# Side-chain changes in a nanobody designed against a YhcH/YjgK/YiaL family protein

The target was a YhcH/YjgK/YiaL family protein, with this sequence: MIFTNMNDEVQNKSLAKDIQFCIEYAKKNENKILSLVHGSYDVEYNDIKMNVGKYFTKEENEKFWESHKKYLDVQIMINGTERVAIGNIQNMNEKSFDFEKDLVILKGEKAFDIIMKKGDVLVLFPNDVHKPELNISENNDSENMRRIVTKVVFKIEINKINI

The starting nanobody, numbered sequentially along its chain, was: DVQLVESGGGLVQPGGSLRLSCAASESISRINLMAWYRQGPGEQRELVAVIDNDGSTKYADSVKGRFTISRDNAKNMVYLLMSNLRPEDTAVYYCNRFDGRPWGQGTQVTVSS

Backbone model:
């Protein structure tokens, strides 16, 4: 798991070339991405897909623990703020696997939280257990706690990654 | 492009109710966030209400408790139920996907004393 920012040019130079491409693509195309509908887009590079998400943040009980087996995620916050809960795979019980979606559903305990702000980059490898798209505060005292987020997730097949 | 046609506007007295409708030319089930906006005379267009595919909603503070957004994906429809209308609710109302373009013609709501 790697946590960085699109503007950390020194740190980002040490990343795999395909991850660097995703970061630079998001930087160059920020205004285009803001105008895109929720959906999946071909970025015409190494079979990488860019999933554009536009959604409300949710309460923890509305989301599941998830991981992936075939693809890694390069998650980039374009607008808004969300919390991503992180779990340790060793403390998780796999409940299902959807091969077509490359989606593992798990149950287990939270290890820690990450706050993703505009420009933040979260790289999630296979077996990085996460619960994304959460309200910043765990306090459920107001429906105004929900935020509207635009986030992209680039999907890189782990067996095809260019280092 | 999804074409969106707003309807159901009109002239209404203060305290009255009105239901706006938004008909989409294509399936809206792929569009997670649908929204109503409004633009009053000489004002910028502002977000009024948003609804996702799961039925979660968010409202502007000025309309909270009075307006209800809903969607029917099977009919490709989005609705705005407006109650306890006030003169300051006078505007052209627009339906769109969140951050979407282009804009439709809108539907005029006039709340007059």
């Amino acid at each position: 798991m790697i946590f960085t920012n699109m503007n950390d040019e020194v740190q980002n130079k040490s990343l795999a070339k395909d991850i660097q491409f995703c970061i630079e693509y998001a930087k160059k195309n920020e205004n285009k991405i803001l105008s895109l509908v929720h959906g999946s887009y071909d970025v015409e590079y190494n079979d990488i897909k860019m999933n554009v998400g536009k959604y409300f943040t949710k309460e923890e009980n509305e989301k599941f623990w998830e991981s992936h087996k075939k693809y890694l995620d390069v998650q980039i916050m374009i607008n808004g703020t969300e919390r991503v809960a992180i779990g340790n795979i060793q403390n998780m019980n796999e409940k299902s696997f959807d091969f077509e979606k490359d989606l593992v559903i798990l149950k287990g305990e939270k290890a820690f939280d990450i706050i993703m702000k505009k420009g933040d980059v979260l790289v999630l490898f296979p077996n990085d257990v996460h619960k994304p798209e959460l309200n910043i505060s765990e306090n459920n005292d107001s429906e105004n706690m929900r935020r509207i987020v635009t986030k992209v997730v680039f999907k890189i097949e782990i067996n095809k990654i260019n280092i | 492009d999804v074409q969106l046609v707003e309807s159901g506007g009109g002239l209404v007295q203060p305290g009255g109710s009105l239901r706006l409708s938004c008909a989409a030319s294509e399936s809206i089930s792929r569009i997670n966030l649908m929204a109503w906006y409004r633009q009053g005379p000489g004002e910028q267009r502002e977000l009024v209400a948003v609804i996702d595919n799961d039925g979660s909603t968010k409202y502007a503070d000025s309309v909270k408790g009075r307006f209800t957004i809903s969607r029917d994906n099977a009919k490709n429809m989005v609705y705005l139920l407006m109650s306890n209308l006030r003169p300051e609710d006078t505007a052209v109302y627009y339906c769109n996907r969140f951050d979407g373009r282009p804009w439709g013609q809108g539907t005029q709501v006039t709340v007059s004393s």

The structures and binding outcomes described here were computed, and none was measured.

## Ile51 to Trp

The first candidate changed Ile51 to Trp in the binder's CDR2 and was far less likely to bind, by the model, than the starting design. Ile51 had only grazed target Phe56, and with Trp no reliable binding arrangement emerged. A residue so marginal to the interface may mainly support its own loop, where a bulky indole could be hard to accommodate. The starting design remained the reference.

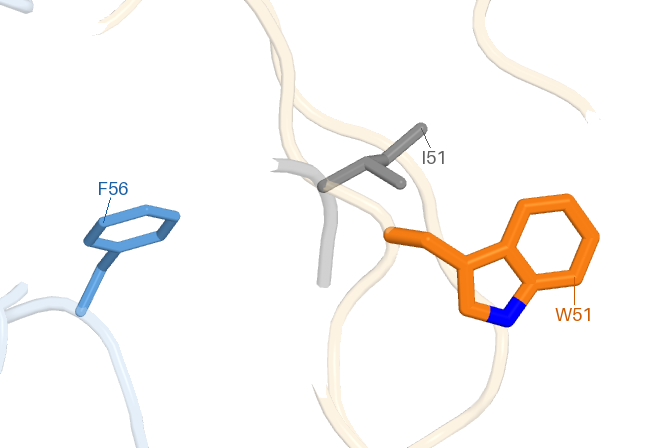
Ile51 to Trp beside target Phe56, with the old side chain gray, the new one orange and target residues blue. Each close-up shows one of several predicted models, with close polar atoms joined by dashes; the discussion ignores those that don't recur across predictions.

## Asp52 to Glu, Arg97 to Asp, Phe98 to Tyr and Asp99 to Glu

Changing Asp52 to Glu in CDR2, along with Arg97 to Asp, Phe98 to Tyr and Asp99 to Glu in CDR3, made the binder less likely to bind in the model. Asp52 had rested on target Phe56 and formed a salt bridge with target Lys58, while Arg97 and Phe98 had lain against target Val37 and Ile148, respectively. The candidate could not be placed with confidence, and no single change could be blamed. All were dropped.

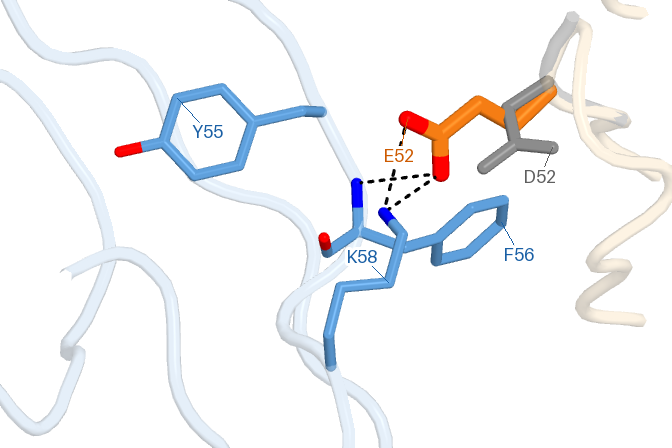
Asp52 to Glu, with target Tyr55, Phe56 and Lys58.

## Val50 to Tyr

With Val50 changed to Tyr in CDR2, the model judged the binder much less likely to bind. The compact valine had fitted against target Phe56 and Ile148, whereas the candidate had no dependable placement. This hydrophobic spot probably lacked room for a phenol ring, and Val50 stayed.

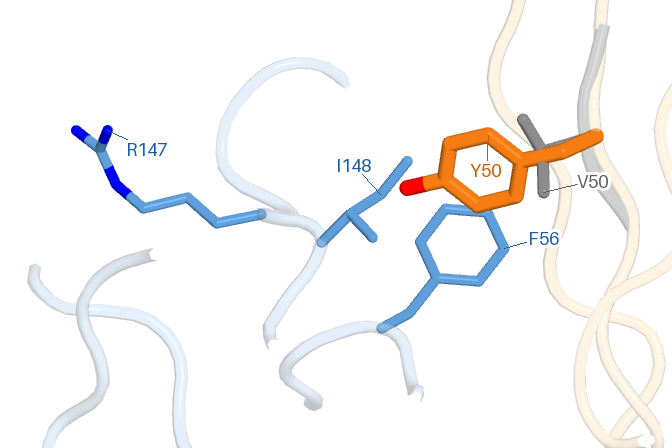
Val50 to Tyr, laid onto the reference pose, with target Phe56, Arg147 and Ile148.

## Asn32 to Tyr

The change of Asn32 to Tyr in CDR1 left the candidate far less likely to bind, by the model. Asn32 had leaned on target His38 and hydrogen-bonded to the backbone of target Lys54. With Tyr, the complex became uncertain. A short amide can meet a backbone at close range, which a long aromatic side chain probably could not do here. Asn32 was retained.

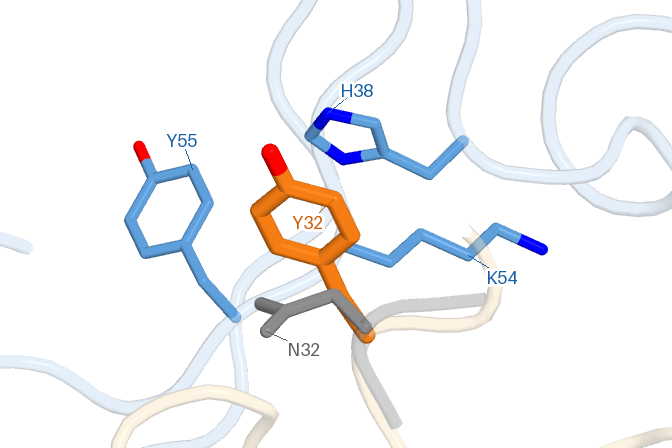
Asn32 to Tyr, with target His38, Lys54 and Tyr55.

## Ser56 to Tyr

Changing Ser56 to Tyr in CDR2 gave a candidate that the model found more likely to bind. Serine had packed only against target Phe56. Tyrosine kept that contact, extended to target Glu143 and Arg146, and hydrogen-bonded to Arg146. Aromatic rings pair well with other rings and with arginine, so the broader contact plausibly explained the gain. This candidate became the reference.

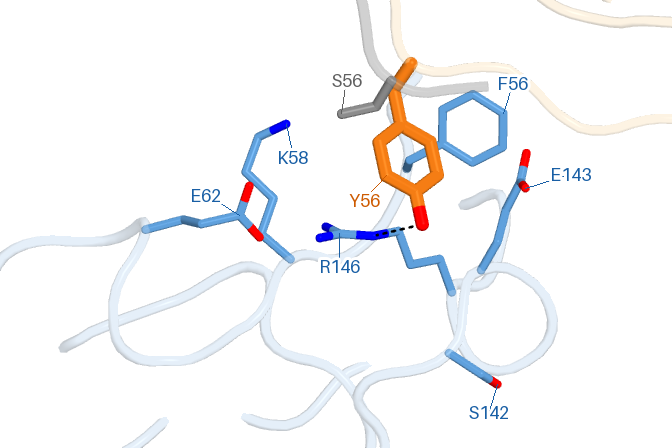
Ser56 to Tyr, with target Phe56, Glu62, Glu143 and Arg146.

## Asn32 to Val, Asp52 to Tyr, Thr57 to Ile and Asp99 to Ser

This candidate combined Asn32 to Val, Asp52 to Tyr, Thr57 to Ile and Asp99 to Ser across the CDRs, and it was much less likely to bind, by the model. No trustworthy complex was obtained. The changes removed the amide facing the target's Lys54 backbone and the charge paired with target Lys58. These seemed likelier causes than replacing Thr57 and Asp99, which had only skimmed the target, although the effects were not separable. The reference stood.

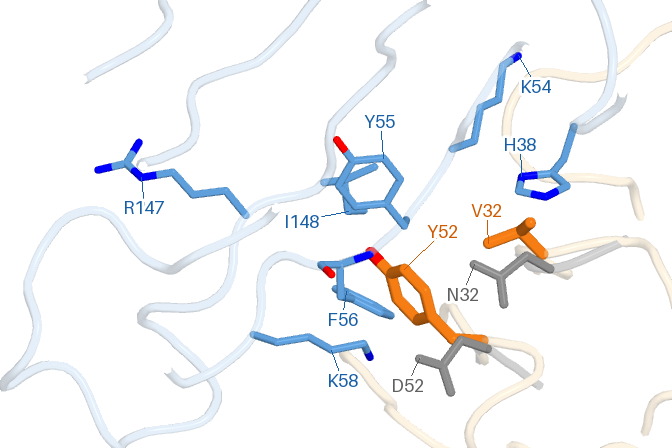
Asn32 to Val and Asp52 to Tyr, laid onto the reference pose, with target His38, Lys54, Phe56 and Lys58.

## Leu33 to Met

Leu33 to Met, in CDR1, made the candidate less likely to bind according to the model. Leucine had lain along target Lys54, Tyr55 and Phe56. Methionine kept these contacts and also reached target Ile148, so the contacts did not explain the decline. Its greater flexibility may have been a cost. Leu33 was kept.

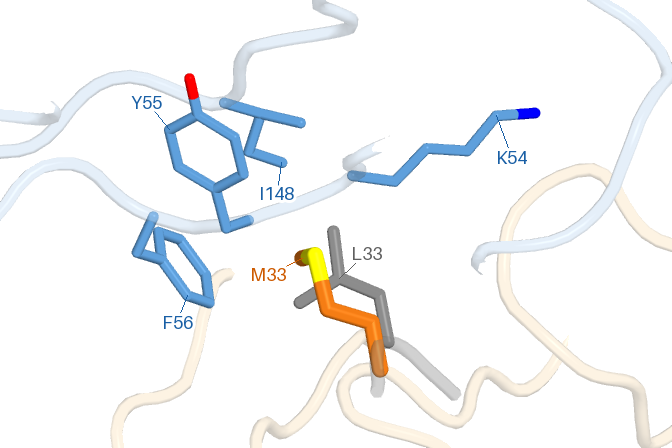
Leu33 to Met, with target Lys54, Tyr55, Phe56 and Ile148.

## Asn32 to Trp, Leu33 to Asp, Asp52 to Leu and Tyr56 to His

Together, Asn32 to Trp and Leu33 to Asp in CDR1, with Asp52 to Leu and Tyr56 to His in CDR2, left the binder far less likely to bind in the model. Its position on the target was unresolved. The set put a charge where leucine had packed on the target's Lys54 to Phe56 strand, removed a partner of target Lys58 and replaced both hydrogen-bonding residues, Asn32 and Tyr56. Any of these could have mattered, and none was carried forward.

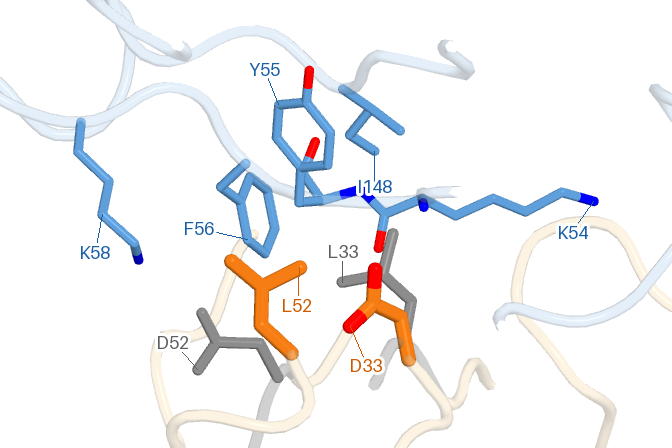
Leu33 to Asp and Asp52 to Leu, laid onto the reference pose, with target Lys54, Tyr55, Phe56 and Lys58.

## Tyr56 to Asn

When the binder's Tyr56 was changed to Asn, the model rated it less likely to bind. Like the original serine, asparagine packed only on target Phe56, giving up Glu143 and Arg146. The salt bridge from binder Asp54 to target Lys58 also disappeared, as did a hydrogen bond from framework Lys64 to target Asn144. A small polar residue apparently could not span this patch, and Tyr56 remained.

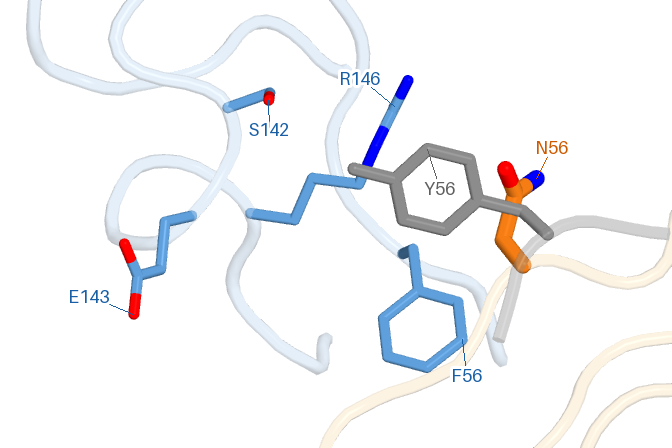
Tyr56 to Asn, with target Phe56, Glu143 and Arg146.

## Leu33 to Arg, Asp54 to Glu, Thr57 to Lys and Lys58 to Trp

A candidate carrying Leu33 to Arg in CDR1 and Asp54 to Glu, Thr57 to Lys and Lys58 to Trp in CDR2 was far less likely to bind, by the model. It found no convincing orientation. Arg33 would have brought positive charge near target Lys54, and the binder's Lys58 had previously packed on target Phe56 and hydrogen-bonded to the backbone of target Arg146. Either substitution might have hurt, but neither was isolated. The reference was unchanged.

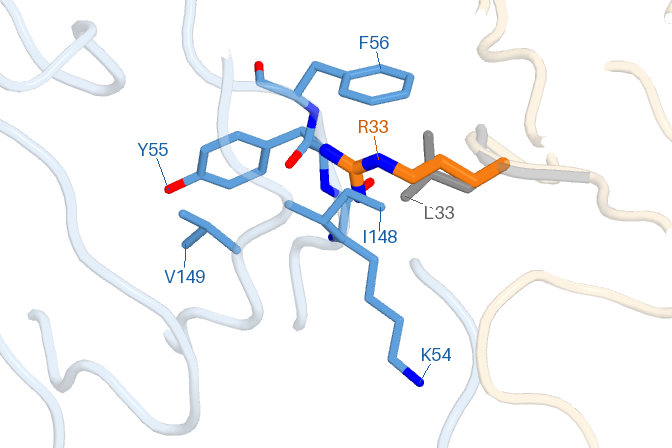
Leu33 to Arg, laid onto the reference pose, with target Lys54, Tyr55, Phe56 and Ile148.

## Ile31 to Leu, Arg97 to Gly, Phe98 to Tyr and Asp99 to Gln

Changing Ile31 to Leu in CDR1, with Arg97 to Gly, Phe98 to Tyr and Asp99 to Gln in CDR3, made the binder far more likely to bind, by the model. Leu31 settled on target Val37, whereas isoleucine had made no lasting contact. Gly97 largely gave up arginine's contact with Val37, while Gln99 packed on target Ser35 and Val37, where aspartate had made no firm contact. Tyr98 stayed on target Ile148 and added a hydrogen bond from its own backbone to target Lys54. Binder Lys64 lost its bond to target Asn144.

Uncharged side chains may have suited the surface around Val37 better, but the credit belonged to the whole set, since Phe98 to Tyr had also appeared in an unfavorable combination. This candidate became the reference.

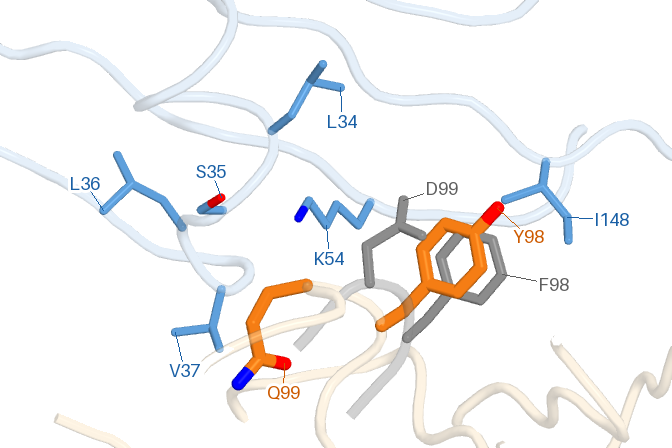
Asp99 to Gln and Phe98 to Tyr, with target Ser35, Val37, Lys54 and Ile148.

## Leu31 to Asn

The model found the binder less likely to bind after Leu31 was changed to Asn in CDR1. Leucine's packing on target Val37 dwindled to a glancing touch, and binder Tyr56 lost its hydrogen bond to target Arg146. A polar amide was presumably a poorer partner for valine's methyl groups. Leu31 stayed.

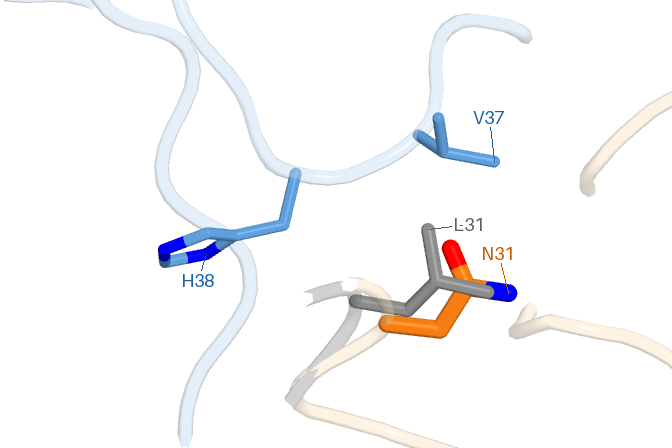
Leu31 to Asn, with target Val37 and His38.

## Tyr56 to Phe

Changing the binder's Tyr56 to Phe left it about as likely to bind, by the model. In this reference, tyrosine had hydrogen-bonded to target Glu62 and Arg146. Phenylalanine lost those bonds but still packed on target Phe56 and Arg146, and it reached target Glu143. Binder Val50 slipped off target Ile148. Taken with the serine and asparagine results, this suggested that the ring mattered more than its hydroxyl. The reference kept Tyr56.

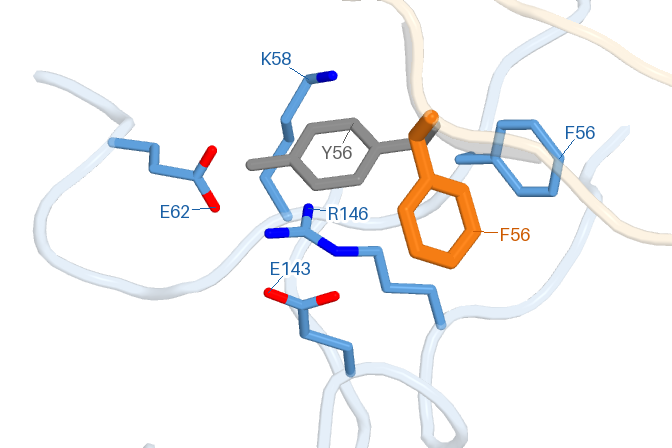
Tyr56 to Phe, with target Phe56, Glu62, Glu143 and Arg146.

## Asn32 to Leu

With Asn32 changed to Leu in CDR1, the candidate was much less likely to bind in the model. Leucine still lay against target His38, but the hydrogen bond to the target's Lys54 backbone was gone. Because the two side chains are similar in size, the result pointed to the amide as the important feature, consistent with every other replacement at this position. Asn32 was retained.

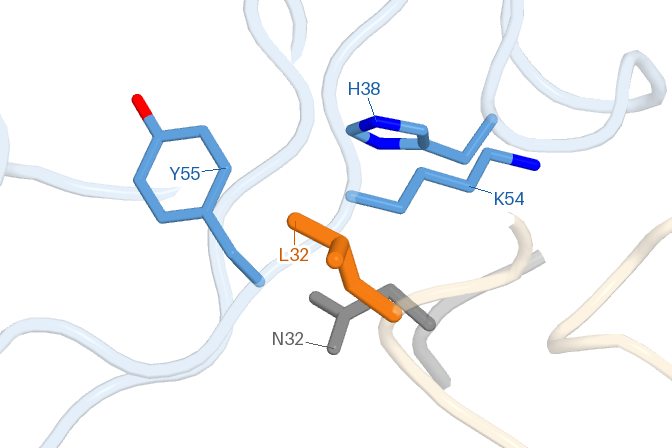
Asn32 to Leu, with target His38, Lys54 and Tyr55.

## Ile51 to Val, Tyr56 to Ser, Gly97 to Gln and Tyr98 to Asp

The combination of Ile51 to Val and Tyr56 to Ser in CDR2 with Gly97 to Gln and Tyr98 to Asp in CDR3 was far less likely to bind, by the model. Val51 lost a faint contact with target Phe56, Ser56 no longer reached target Glu62 or Arg146, and Asp98 left target Ile148.

New contacts did form. Asp98 made a salt bridge with target Lys54 and a hydrogen bond to target Thr150, Gln97 bonded to the target's His38 backbone, and both Gln97 and binder Arg101 packed on target Val37. These gains perhaps failed to offset the loss of the aromatic rings. The set was discarded.

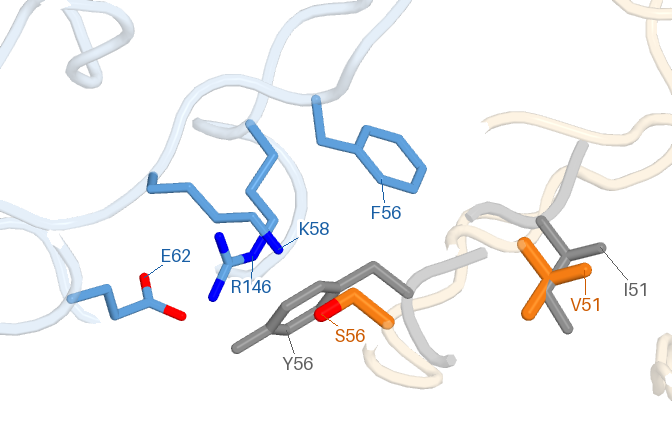
Tyr56 to Ser and Ile51 to Val, with target Phe56, Glu62 and Arg146.

## Glu26 to Met

After Glu26 was changed to Met in CDR1, the binder was about equally likely to bind, by the model. Neither residue made persistent contact with the target, which probably explained the indifference. Glu26 remained.

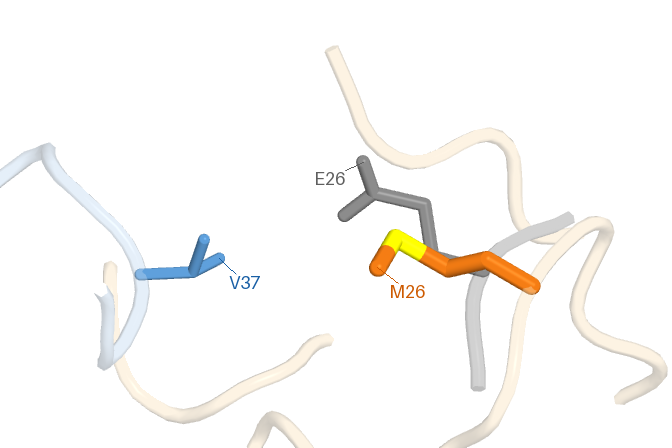
Glu26 to Met, with target Val37.

## What the predictions favored

The best design carried Ile31 to Leu, Ser56 to Tyr, Arg97 to Gly, Phe98 to Tyr and Asp99 to Gln. It had a confidently predicted interface and was far more likely to bind, by the model, than the starting design.

Its sequence was: DVQLVESGGGLVQPGGSLRLSCAASESISRLNLMAWYRQGPGEQRELVAVIDNDGYTKYADSVKGRFTISRDNAKNMVYLLMSNLRPEDTAVYYCNGYQGRPWGQGTQVTVSS

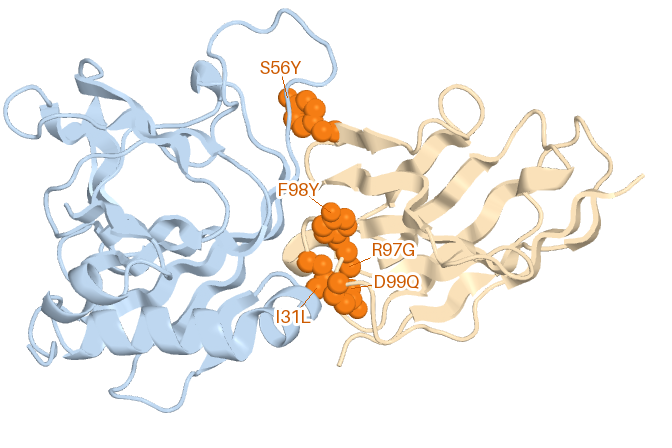
The final complex, with the target pale blue, the binder pale orange and side chains that differ from the start as orange spheres.

The predictions favored a binder that covered the target's Lys54 to Phe56 strand and nearby Ile148 with Leu33 and a compact Val50. They favored an amide at binder position 32 for the target's Lys54 backbone, and Tyr or Phe at position 56 against target Phe56 and Arg146. Around target Val37 they preferred Leu31 to a polar asparagine. Gly97, Tyr98 and Gln99 were supported only as part of a group. Binder Asp52 and Asp54 paired with target Lys58, and binder Lys58 lay on target Phe56, though none was tested alone.

The predictions argued against bulky aromatics at binder positions 50 and 51, replacement of Asn32, methionine at 33 and small polar residues at 56. Extra contacts did not by themselves make a candidate more likely to bind in the model.